# Designing a nanobody against gacA

The target was Rho GTPase-activating protein gacA from Dictyostelium discoideum.

Target sequence: MGSSSSKSSSSVTVASSIDYKAKPTIDELGTSNYSGGLEVSKNLLDFNLGEKPCPLKSVVQDQFTISNSSKTKLKFHFEPLQPKEFQLSFSPTSGSLDKGKSKTIKVKLMVNQKINTNHKVVLRVEGGASHFLTVKIRCETGVFGVDPNTLEHVEDEGFRVPYILALMKRSLIDNGGLQQEGIFRLAGEQTEIKRLKEAMNRNDFTSSTDINTVASLIKIWYRELPTPILNSIPTEKIFYSTDIDECVQSAKNLPEPQKSLLDWLMHLLLMVSSFSDVNKMTAQNLAIVVAPNLYDVSSSNPMEGLVLSQKCVQFLHNVLSHKVAVHKRESVAYEVLS

Starting nanobody, numbered sequentially along the chain: QVQLVETGGGLVQPGGSLRLSCTASGFTFSSYWMNWVRQAPGKGLEWLSSISGSGGSTYYADSVKGRFTISRDNAKNTLYLQMNSLQPDDTAVYFCARGEIRSSNWFYYFEYWGQGTQVTVSS

Co-folded model of the target and the binder:
């Protein structure tokens, strides 16, 4: 074990073996900020970035003060621990503090992915009790990969859905998406999908002329749900039902929010299919490209997985075909009454 | 921009043969499983065959095993389907599709498809 100490932010010190068995875990707020002559001005660093989605890869900062109230020089260091989900640094990372002196510790955080956690940091004091800091990190990505019940909802054509779905649909329709050949089948460019998705997660999205990118992101939104919307349906109903009425009933029996999310999507696909003479996307074609985004299952091998995905396509096609048939009957009835 | 373009469809007599090609661009072709899928008139999607990125593993549906051969040429970014002993119920639109696998599950999905090529088997 080598060491050196410094009163500046660039000090170098010795990593040491300290008795870890004696150190209780700080679980949250409310513990003393005094430990063996070293005082901290706060032991909670709250990086709750507010009501808005956290800008991924942006550096945010905080600071706190350490003070030596003892009669001897104290040496300190922060244990180096860097989870993959974020980068956290302290400046200085280590050093010494003469009796009666104080030092400001600057803290930098960069979040690499969605996270909501209370991360524990150990401040080791040589010859004294360790000090525990809680770093509260809440980085919400906004709209992708989250429980839909946590999102703001709007009314869209009689469906209550997360507002981002309504915005994406409006963007598609306003920019001619219903007439776009191959809509939902042709994917957007991967770089543009990433850029627009990040903008949506920052609430920086209202519309895009890039129809295929927005259509891809609707599929990605469903694919990235913590629980795919069709997973609440019993496996035998998804994979082995050949009866269209049984498939329709299984869809109707979905709990909320899955039922509303499916119904909204089916209505969008119904509108797309009504322009199939131009866009070439029949109900059958739409089921092929959309259904695998709505379900996930473990399989024993790639072959079984492929067969199961095809069964999911047949399930969705049955549900969508029923909606097309109902819509046609209602349109004919309306014309007769007028 | 990921693109898949099928060619080689057409009219063929029963018992005949046909070779389909799918030219890929916009991605590292050798990194992905590739698939052939068909859709007969009035029927659902039928998966036919899959091939690993290297070409070392191939899988076939029972309906085509022994008659169809999947292959790939990674230098030409091209997927092939050799179809022999064709029968009228092989009449369909044939699609190539890039295989995606969700996370740690072996649940395939097809994010990128070609436009399809028509194969008609009739006298």
């Amino acid at each position: 074990m080598g060491s050196s100490s410094s009163k500046s932010s660039s000090s170098v010190t010795v990593a040491s073996s300290i008795d870890y068995k004696a150190k209780p875990t700080i679980d949250e707020l409310g513990t003393s900020n005094y430990s063996g002559g070293l005082e901290v001005s706060k032991n909670l660093l709250d990086f709750n970035l507010g009501e808005k989605p956290c800008p991924l890869k942006s550096v945010v900062q905080d600071q706190f003060t350490i003070s030596n109230s003892s009669k001897t020089k104290l040496k300190f260091h922060f244990e180096p621990l860097q989870p993959k989900e974020f980068q956290l640094s302290f400046s200085p990372t280590s050093g010494s503090l003469d009796k009666g002196k104080s030092k400001t510790i600057k803290v930098k955080l960069m979040v690499n992915q969605k996270i909501n956690t209370n991360h524990k940091v150990v401040l080791r004091v040589e010859g004294g009790a360790s000090h525990f800091l809680t770093v509260k990190i809440r980085c919400e990505t906004g709209v992708f990969g989250v429980d839909p019940n946590t999102l703001e909802h709007v009314e869209d054509e009689g469906f209550r859905v997360p507002y981002i779905l309504a915005l994406m649909k409006r963007s598609l329709i306003d920019n001619g998406g219903l007439q776009q050949e191959g809509i939902f089948r042709l994917a957007g460019e991967q770089t543009e999908i990433k850029r627009l998705k990040e903008a949506m997660n920052r609430n920086d999205f209202t519309s895009s002329t890039d129809i295929n990118t927005v259509a891809s992101l609707i599929k990605i939104w469903y694919r990235e749900l913590p629980t795919p919307i069709l997973n609440s349906i019993p496996t035998e109903k998804i994979f082995y039902s050949t009866d269209i009425d049984e498939c329709v009933q299984s869809a109707k029996n979905l709990p909320e929010p899955q039922k509303s999310l499916l119904d909204w999507l089916m209505h969008l696909l119904l509108m797309v299919s009504s322009f199939s003479d131009v866009n070439k996307m029949t109900a059958q074609n739409l089921a092929i490209v959309v259904a695998p985004n709505l379900y996930d299952v473990s399989s024993s091998n790639p072959m079984e997985g492929l067969v199961l995905s095809q069964k999911c396509v047949q399930f969705l096609h049955n549900v969508l075909s029923h909606k097309v048939a109902v819509h046609k009957r209602e349109s004919v009835a309306y014309e007769v009454l007028s | 921009q990921v693109q898949l373009v099928e060619t080689g469809g057409g009219l063929v007599q029963p018992g005949g043969s046909l070779r389909l090609s799918c030219t890929a661009s916009g991605f590292t072709f050798s990194s992905y499983w590739m698939n052939w899928v068909r859709q007969a008139p009035g029927k659902g999607l039928e998966w036919l065959s899959s091939i690993s990125g290297s070409g070392g593993s191939t899988y076939y549906a029972d309906s085509v095993k022994g008659r169809f051969t999947i292959s790939r040429d990674n230098a030409k970014n091209t997927l092939y389907l050799q179809m022999n002993s064709l029968q009228p119920d092989d009449t369909a639109v044939y699609f190539c599709a890039r295989g995606e696998i969700r996370s740690s599950n072996w649940f395939y999905y097809f994010e990128y498809w070609g436009q399809g090529t028509q194969v008609t088997v009739s006298s």

All structures and outcomes here were predicted by computation, not measured in experiments.

## The tip of CDR3

Trial 1 combined I101T, N105G and F107T. Binder Ile101 had no steady contact, Asn105 hydrogen-bonded to target Asp296, and Phe107 lay against target Pro292, Tyr295, Val297, Leu308 and Ser309. Predicted affinity roughly matched that of the parent, the best design so far, which was kept. The pose shifted, and Thr107 gave up Leu308 and Ser309 while hydrogen-bonding to Asp296 and the nearby backbone. These bonds or the accompanying changes may have offset the lost ring.

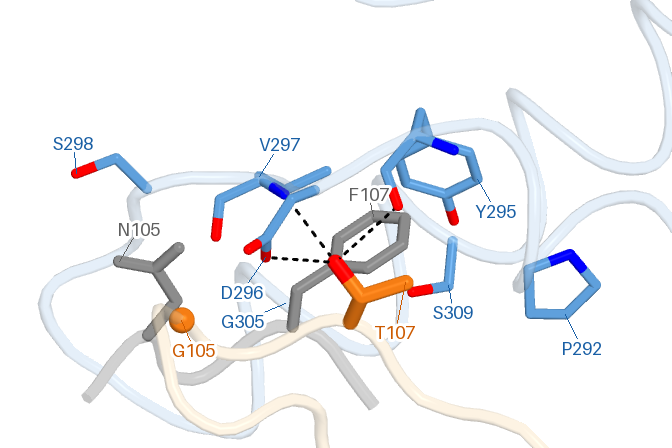
F107T and N105G near target Pro292, Tyr295, Asp296 and Val297, with old side chains gray, new ones orange and target residues blue. Throughout, dashed lines are the polar contacts of just the one model drawn; the description keeps to bonds found in a majority of the models.

Trial 2 made N105Y, replacing the asparagine that bonded to target Asp296 and rested against Val297 and Ser298. The variant's predicted affinity sank below the parent's. It could not be placed reliably on the target, so crowding by the larger side chain was only a possible explanation.

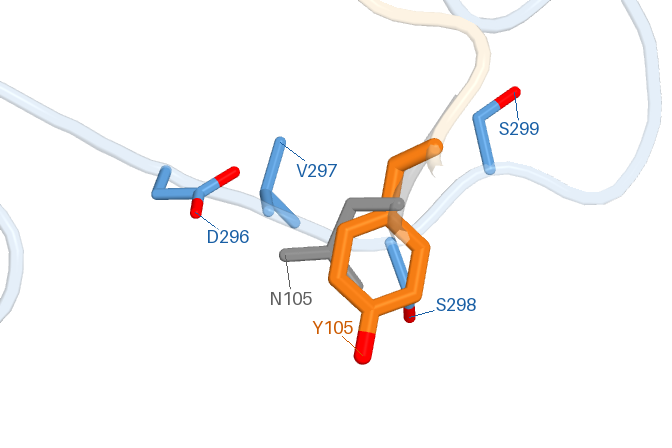
N105Y beside target Asp296, Val297, Ser298 and Ser299.

Trial 3 made N105G alone, removing that same side chain from the target's Asp296–Ser298 stretch. This was a predicted upgrade to binding and became the parent. Gly105 made no lasting contact, while binder Tyr108 gained one with target Gly305. Since glycine helped and tyrosine hurt, room or backbone flexibility may have mattered more here than a hydrogen bond.

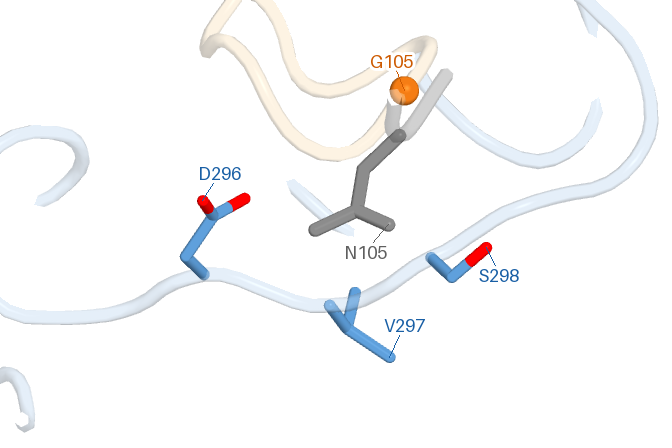
N105G beside target Asp296, Val297 and Ser298.

Trial 4 made W106T, where tryptophan had covered target Ser299, Asn301 and Pro302. Predicted affinity probably decreased, and the change was dropped. Thr106 hydrogen-bonded to Ser299 and the Asn301 backbone and still touched Pro302, but binder Tyr108 lost target Gly305 and binder Trp113 lost target Ile288. A small polar group seemed a poor substitute for a broad ring on this loop.

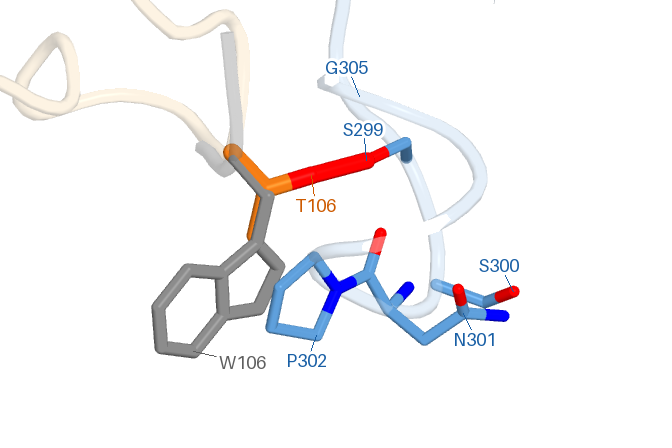
W106T beside target Ser299, Ser300, Asn301 and Pro302.

## The flanks of CDR3

Trial 5 combined E100Y, I101T and Y109D. Binder Glu100 and Ile101 had no regular partners, whereas Tyr109 leaned on target Arg223 and Pro292. Computed affinity fell far below the parent's. No dependable pose emerged. Exchanging a packed ring for a charge that is costly to bury was a plausible cause, though the changes could not be separated.

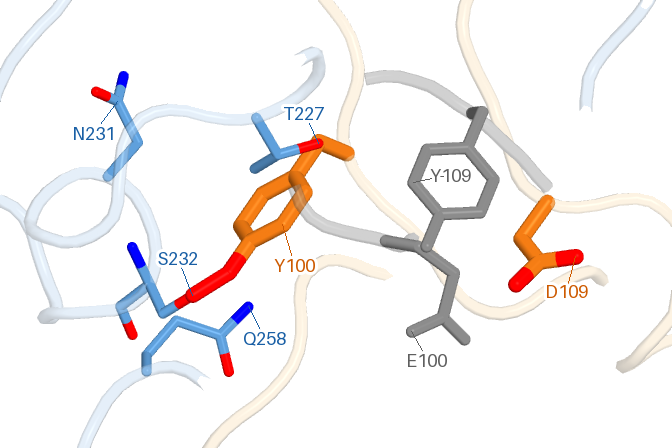
E100Y and Y109D, with the old binder laid onto the new pose, near target Thr227, Asn231, Ser232 and Gln258.

Trial 6 made R98L, at an arginine with no steady hold on the target. It was a probable downgrade to predicted binding and was set aside. Leu98 also lacked a partner. Some contacts appeared elsewhere, but binder Arg102 lost its hydrogen bond to the backbone of target Tyr295, suggesting that Arg98 helped shape CDR3.

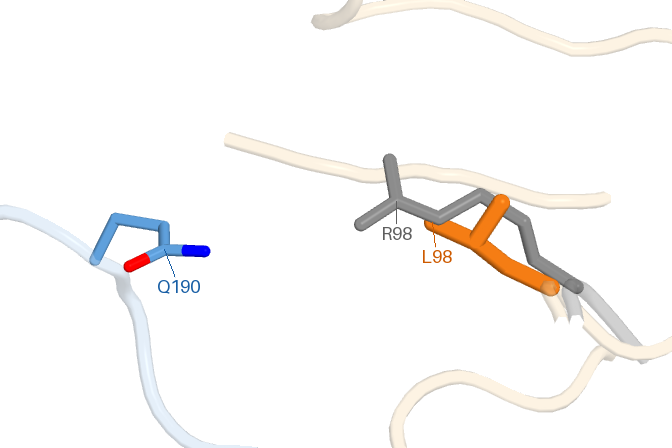
R98L with target Gln190.

Trial 7 made F110Y, adding a hydroxyl to a ring that only grazed target Ile288. Predicted affinity increased, and the variant became the parent. Tyr110 merely brushed target Leu306 instead, so the contacts did not explain the gain.

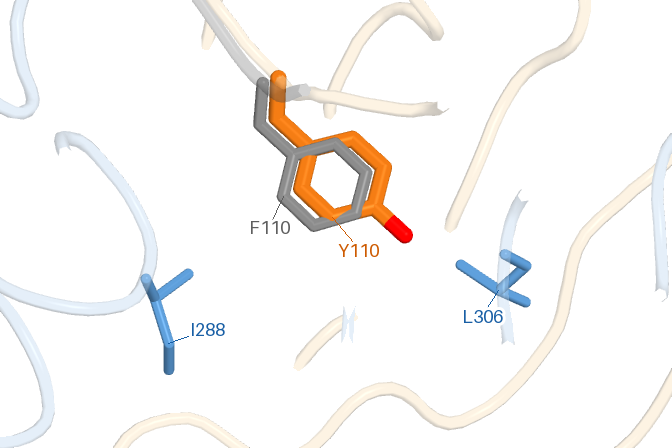
F110Y with target Ile288 and Leu306.

Trial 8 combined I101T, W106Y and Y110W. Binder Ile101 had no partner, Trp106 covered target Ser299, Asn301 and Pro302, and Tyr110 skimmed target Leu306. Modelled affinity stayed about level with the parent, which was retained. Tyr106 added target Ser300, and Trp110 settled against target Ile288. Any benefit from these contacts may have been masked by I101T.

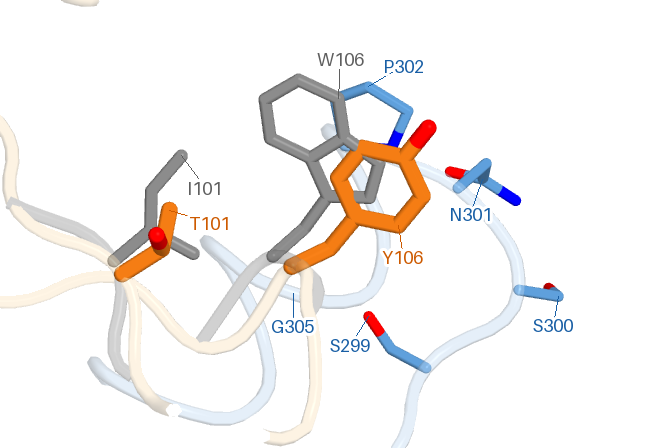
W106Y and I101T, with target Ser299 through Pro302 and Gly305.

Trial 9 isolated I101T, at a residue still without steady target contact. The prediction was a probable downgrade to binding, so isoleucine stayed. Thr101 found no partner either. The binder's N-terminus gained contacts with target Glu189 and Gln190, while binder Leu45 lost target Asn285. Any effect was likely indirect, perhaps through the shape of CDR3.

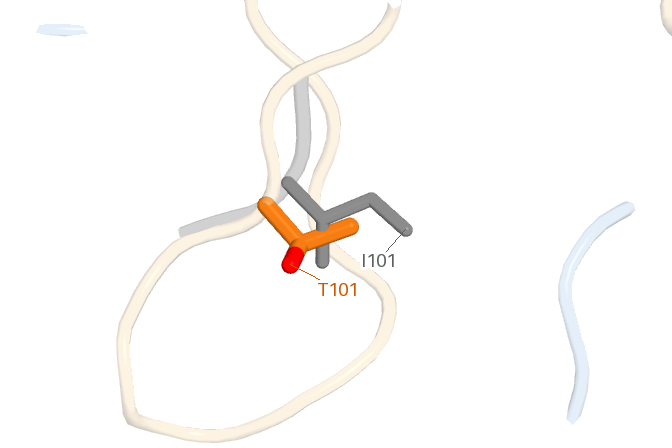
I101T, with no target residue close enough to be drawn.

## CDR2 and the aromatic stretch of CDR3

Trial 10 combined Y59W, Y108H and Y109N. Binder Tyr59 had touched target Met303, Tyr108 target Pro302 and Leu306, and Tyr109 target Arg223 and Pro292. Predicted affinity decreased relative to the parent. In a shifted pose, Trp59 added Leu306, His108 moved to Arg223, and Asn109 had no stable contact. Binder Arg102 also lost hydrogen bonds to the target backbone. Replacing two large rings with smaller polar groups may have unseated CDR3, though no single change could be blamed.

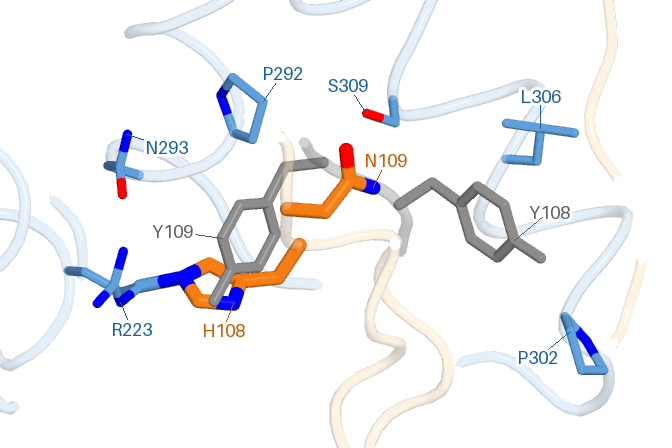
Y108H and Y109N near target Arg223, Pro292, Pro302 and Leu306.

Trial 11 combined R98K, I101T and Y110W. Of the old residues, only Tyr110 met the target, lightly, at Leu306. Expected affinity dropped below the parent's. Trp110 reached target Ile288, Pro292 and Ser309, but Lys98 and Thr101 had no partners, and binder Arg102 lost its salt bridge to target Asp296. Given trials 6 and 9, the changes at 98 and 101 were the likelier causes.

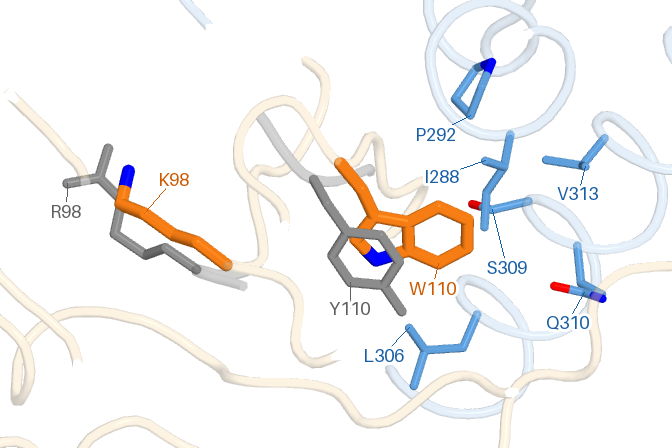
Y110W and R98K, with target Ile288, Pro292, Leu306 and Ser309.

Trial 12 combined S50V, W106Y, Y108F and Y110W. Binder Ser50 and Tyr110 both grazed target Leu306, Trp106 lay along the target's Ser299–Pro302 stretch, and Tyr108 met target Pro302 and Leu306. The set was a predicted upgrade to binding and became the parent. Val50 still only brushed Leu306, while Tyr106 added Ser300 and a backbone-to-backbone hydrogen bond with Ser299. Phe108 kept Leu306 and bonded through its backbone to target Ser309, and Trp110 rested on target Ile288 and Pro292. Better hydrophobic packing may have outweighed the loss of binder Arg102's salt bridge, but the credit belonged to the set.

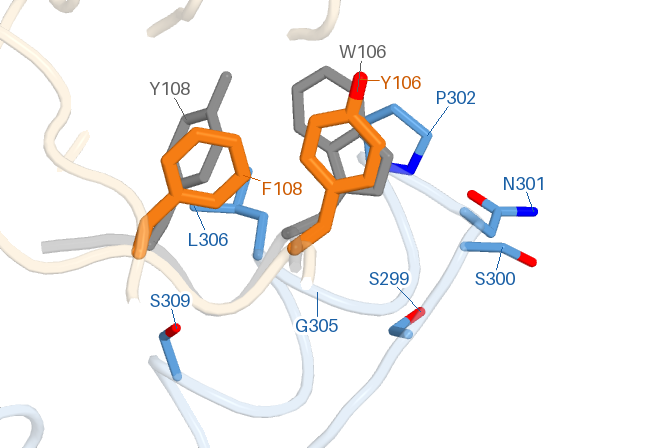
W106Y and Y108F beside target Ser299 through Pro302, Leu306 and Ser309.

Trial 13 combined V50I, I101T and S104T. Binder Val50 skimmed target Leu306, Ile101 had no partner, and Ser104 hydrogen-bonded to target Asp296, Val297 and Ser298. Computed affinity roughly matched the parent's, and the changes were not kept. Ile50 and Thr101 added no contacts, and Thr104 retained only its backbone bond to Ser298. The salt bridge from binder Arg102 to Asp296 returned, possibly compensating.

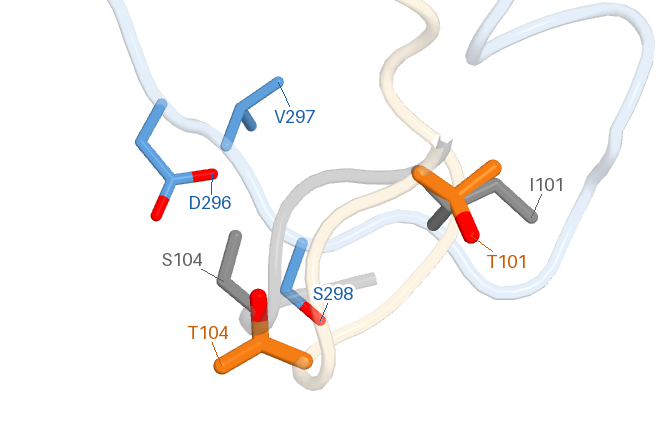
S104T and I101T, with target Asp296, Val297 and Ser298.

Trial 14 combined I101T, Y106W and W110F. Binder Ile101 had no steady contact, Tyr106 spanned target Ser299 through Pro302, and Trp110 covered target Ile288 and Pro292. Predicted affinity sank far below the parent's. Thr101 remained unpartnered, Trp106 kept the packing but lacked the backbone bond to Ser299, and Phe110 no longer engaged the target. Binder Glu111 also lost its hydrogen bond to target Ser216. These losses may have compounded, although none was isolated.

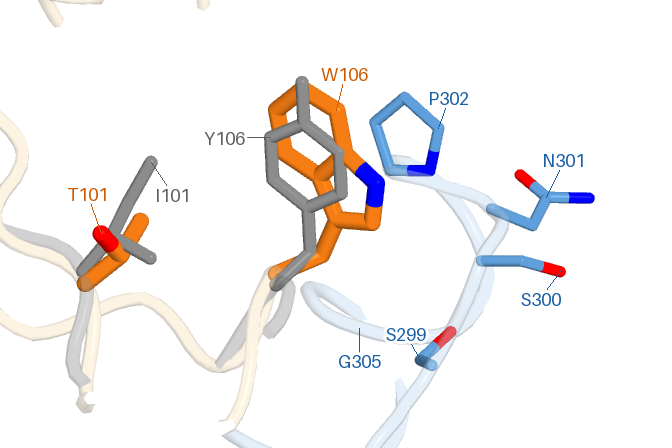
Y106W and I101T, with target Ser299 through Pro302 and Gly305.

## The whole interface

The best design came from trial 12. It differed from the start by S50V, N105G, W106Y, Y108F and F110W, and had far better predicted binding, with a confidently modelled interface.

Final sequence: QVQLVETGGGLVQPGGSLRLSCTASGFTFSSYWMNWVRQAPGKGLEWLSVISGSGGSTYYADSVKGRFTISRDNAKNTLYLQMNSLQPDDTAVYFCARGEIRSSGYFFYWEYWGQGTQVTVSS

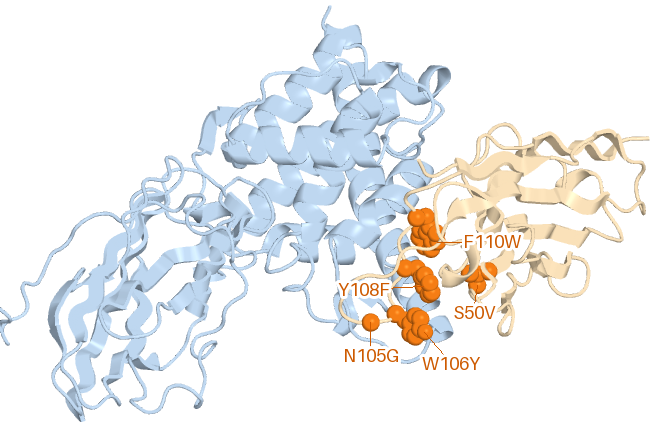
The final complex, with the target pale blue, the binder pale orange and side chains that differ from the start as orange spheres.

The predictions favored an aromatic run at binder positions 106 to 110. Tyr106 covered target Ser299 through Pro302, Phe107 sat among target Pro292, Tyr295, Val297 and Leu308, and Phe108 met target Leu306. Tyr109 lay against target Arg223 and Pro292, and the large ring of Trp110 spanned target Ile288 and Pro292.

Polar side chains flanked this run. Binder Arg102 hydrogen-bonded to the target backbone and Ser104 to target Asp296, while acidic Glu111 paired with target Lys219. Binder Leu45, Trp47, Tyr59 and Trp113 extended the hydrophobic surface onto target Ile288, Leu306, Met303 and Val289, respectively. None of these supporting residues was changed on its own.

The predictions also favored glycine at binder position 105, and probably keeping Arg98 and Ile101, although none of the three held the target directly. They argued against tyrosine at 105, probably against threonine at 106, and, from combined changes only, against smaller polar or charged residues at 108 and 109.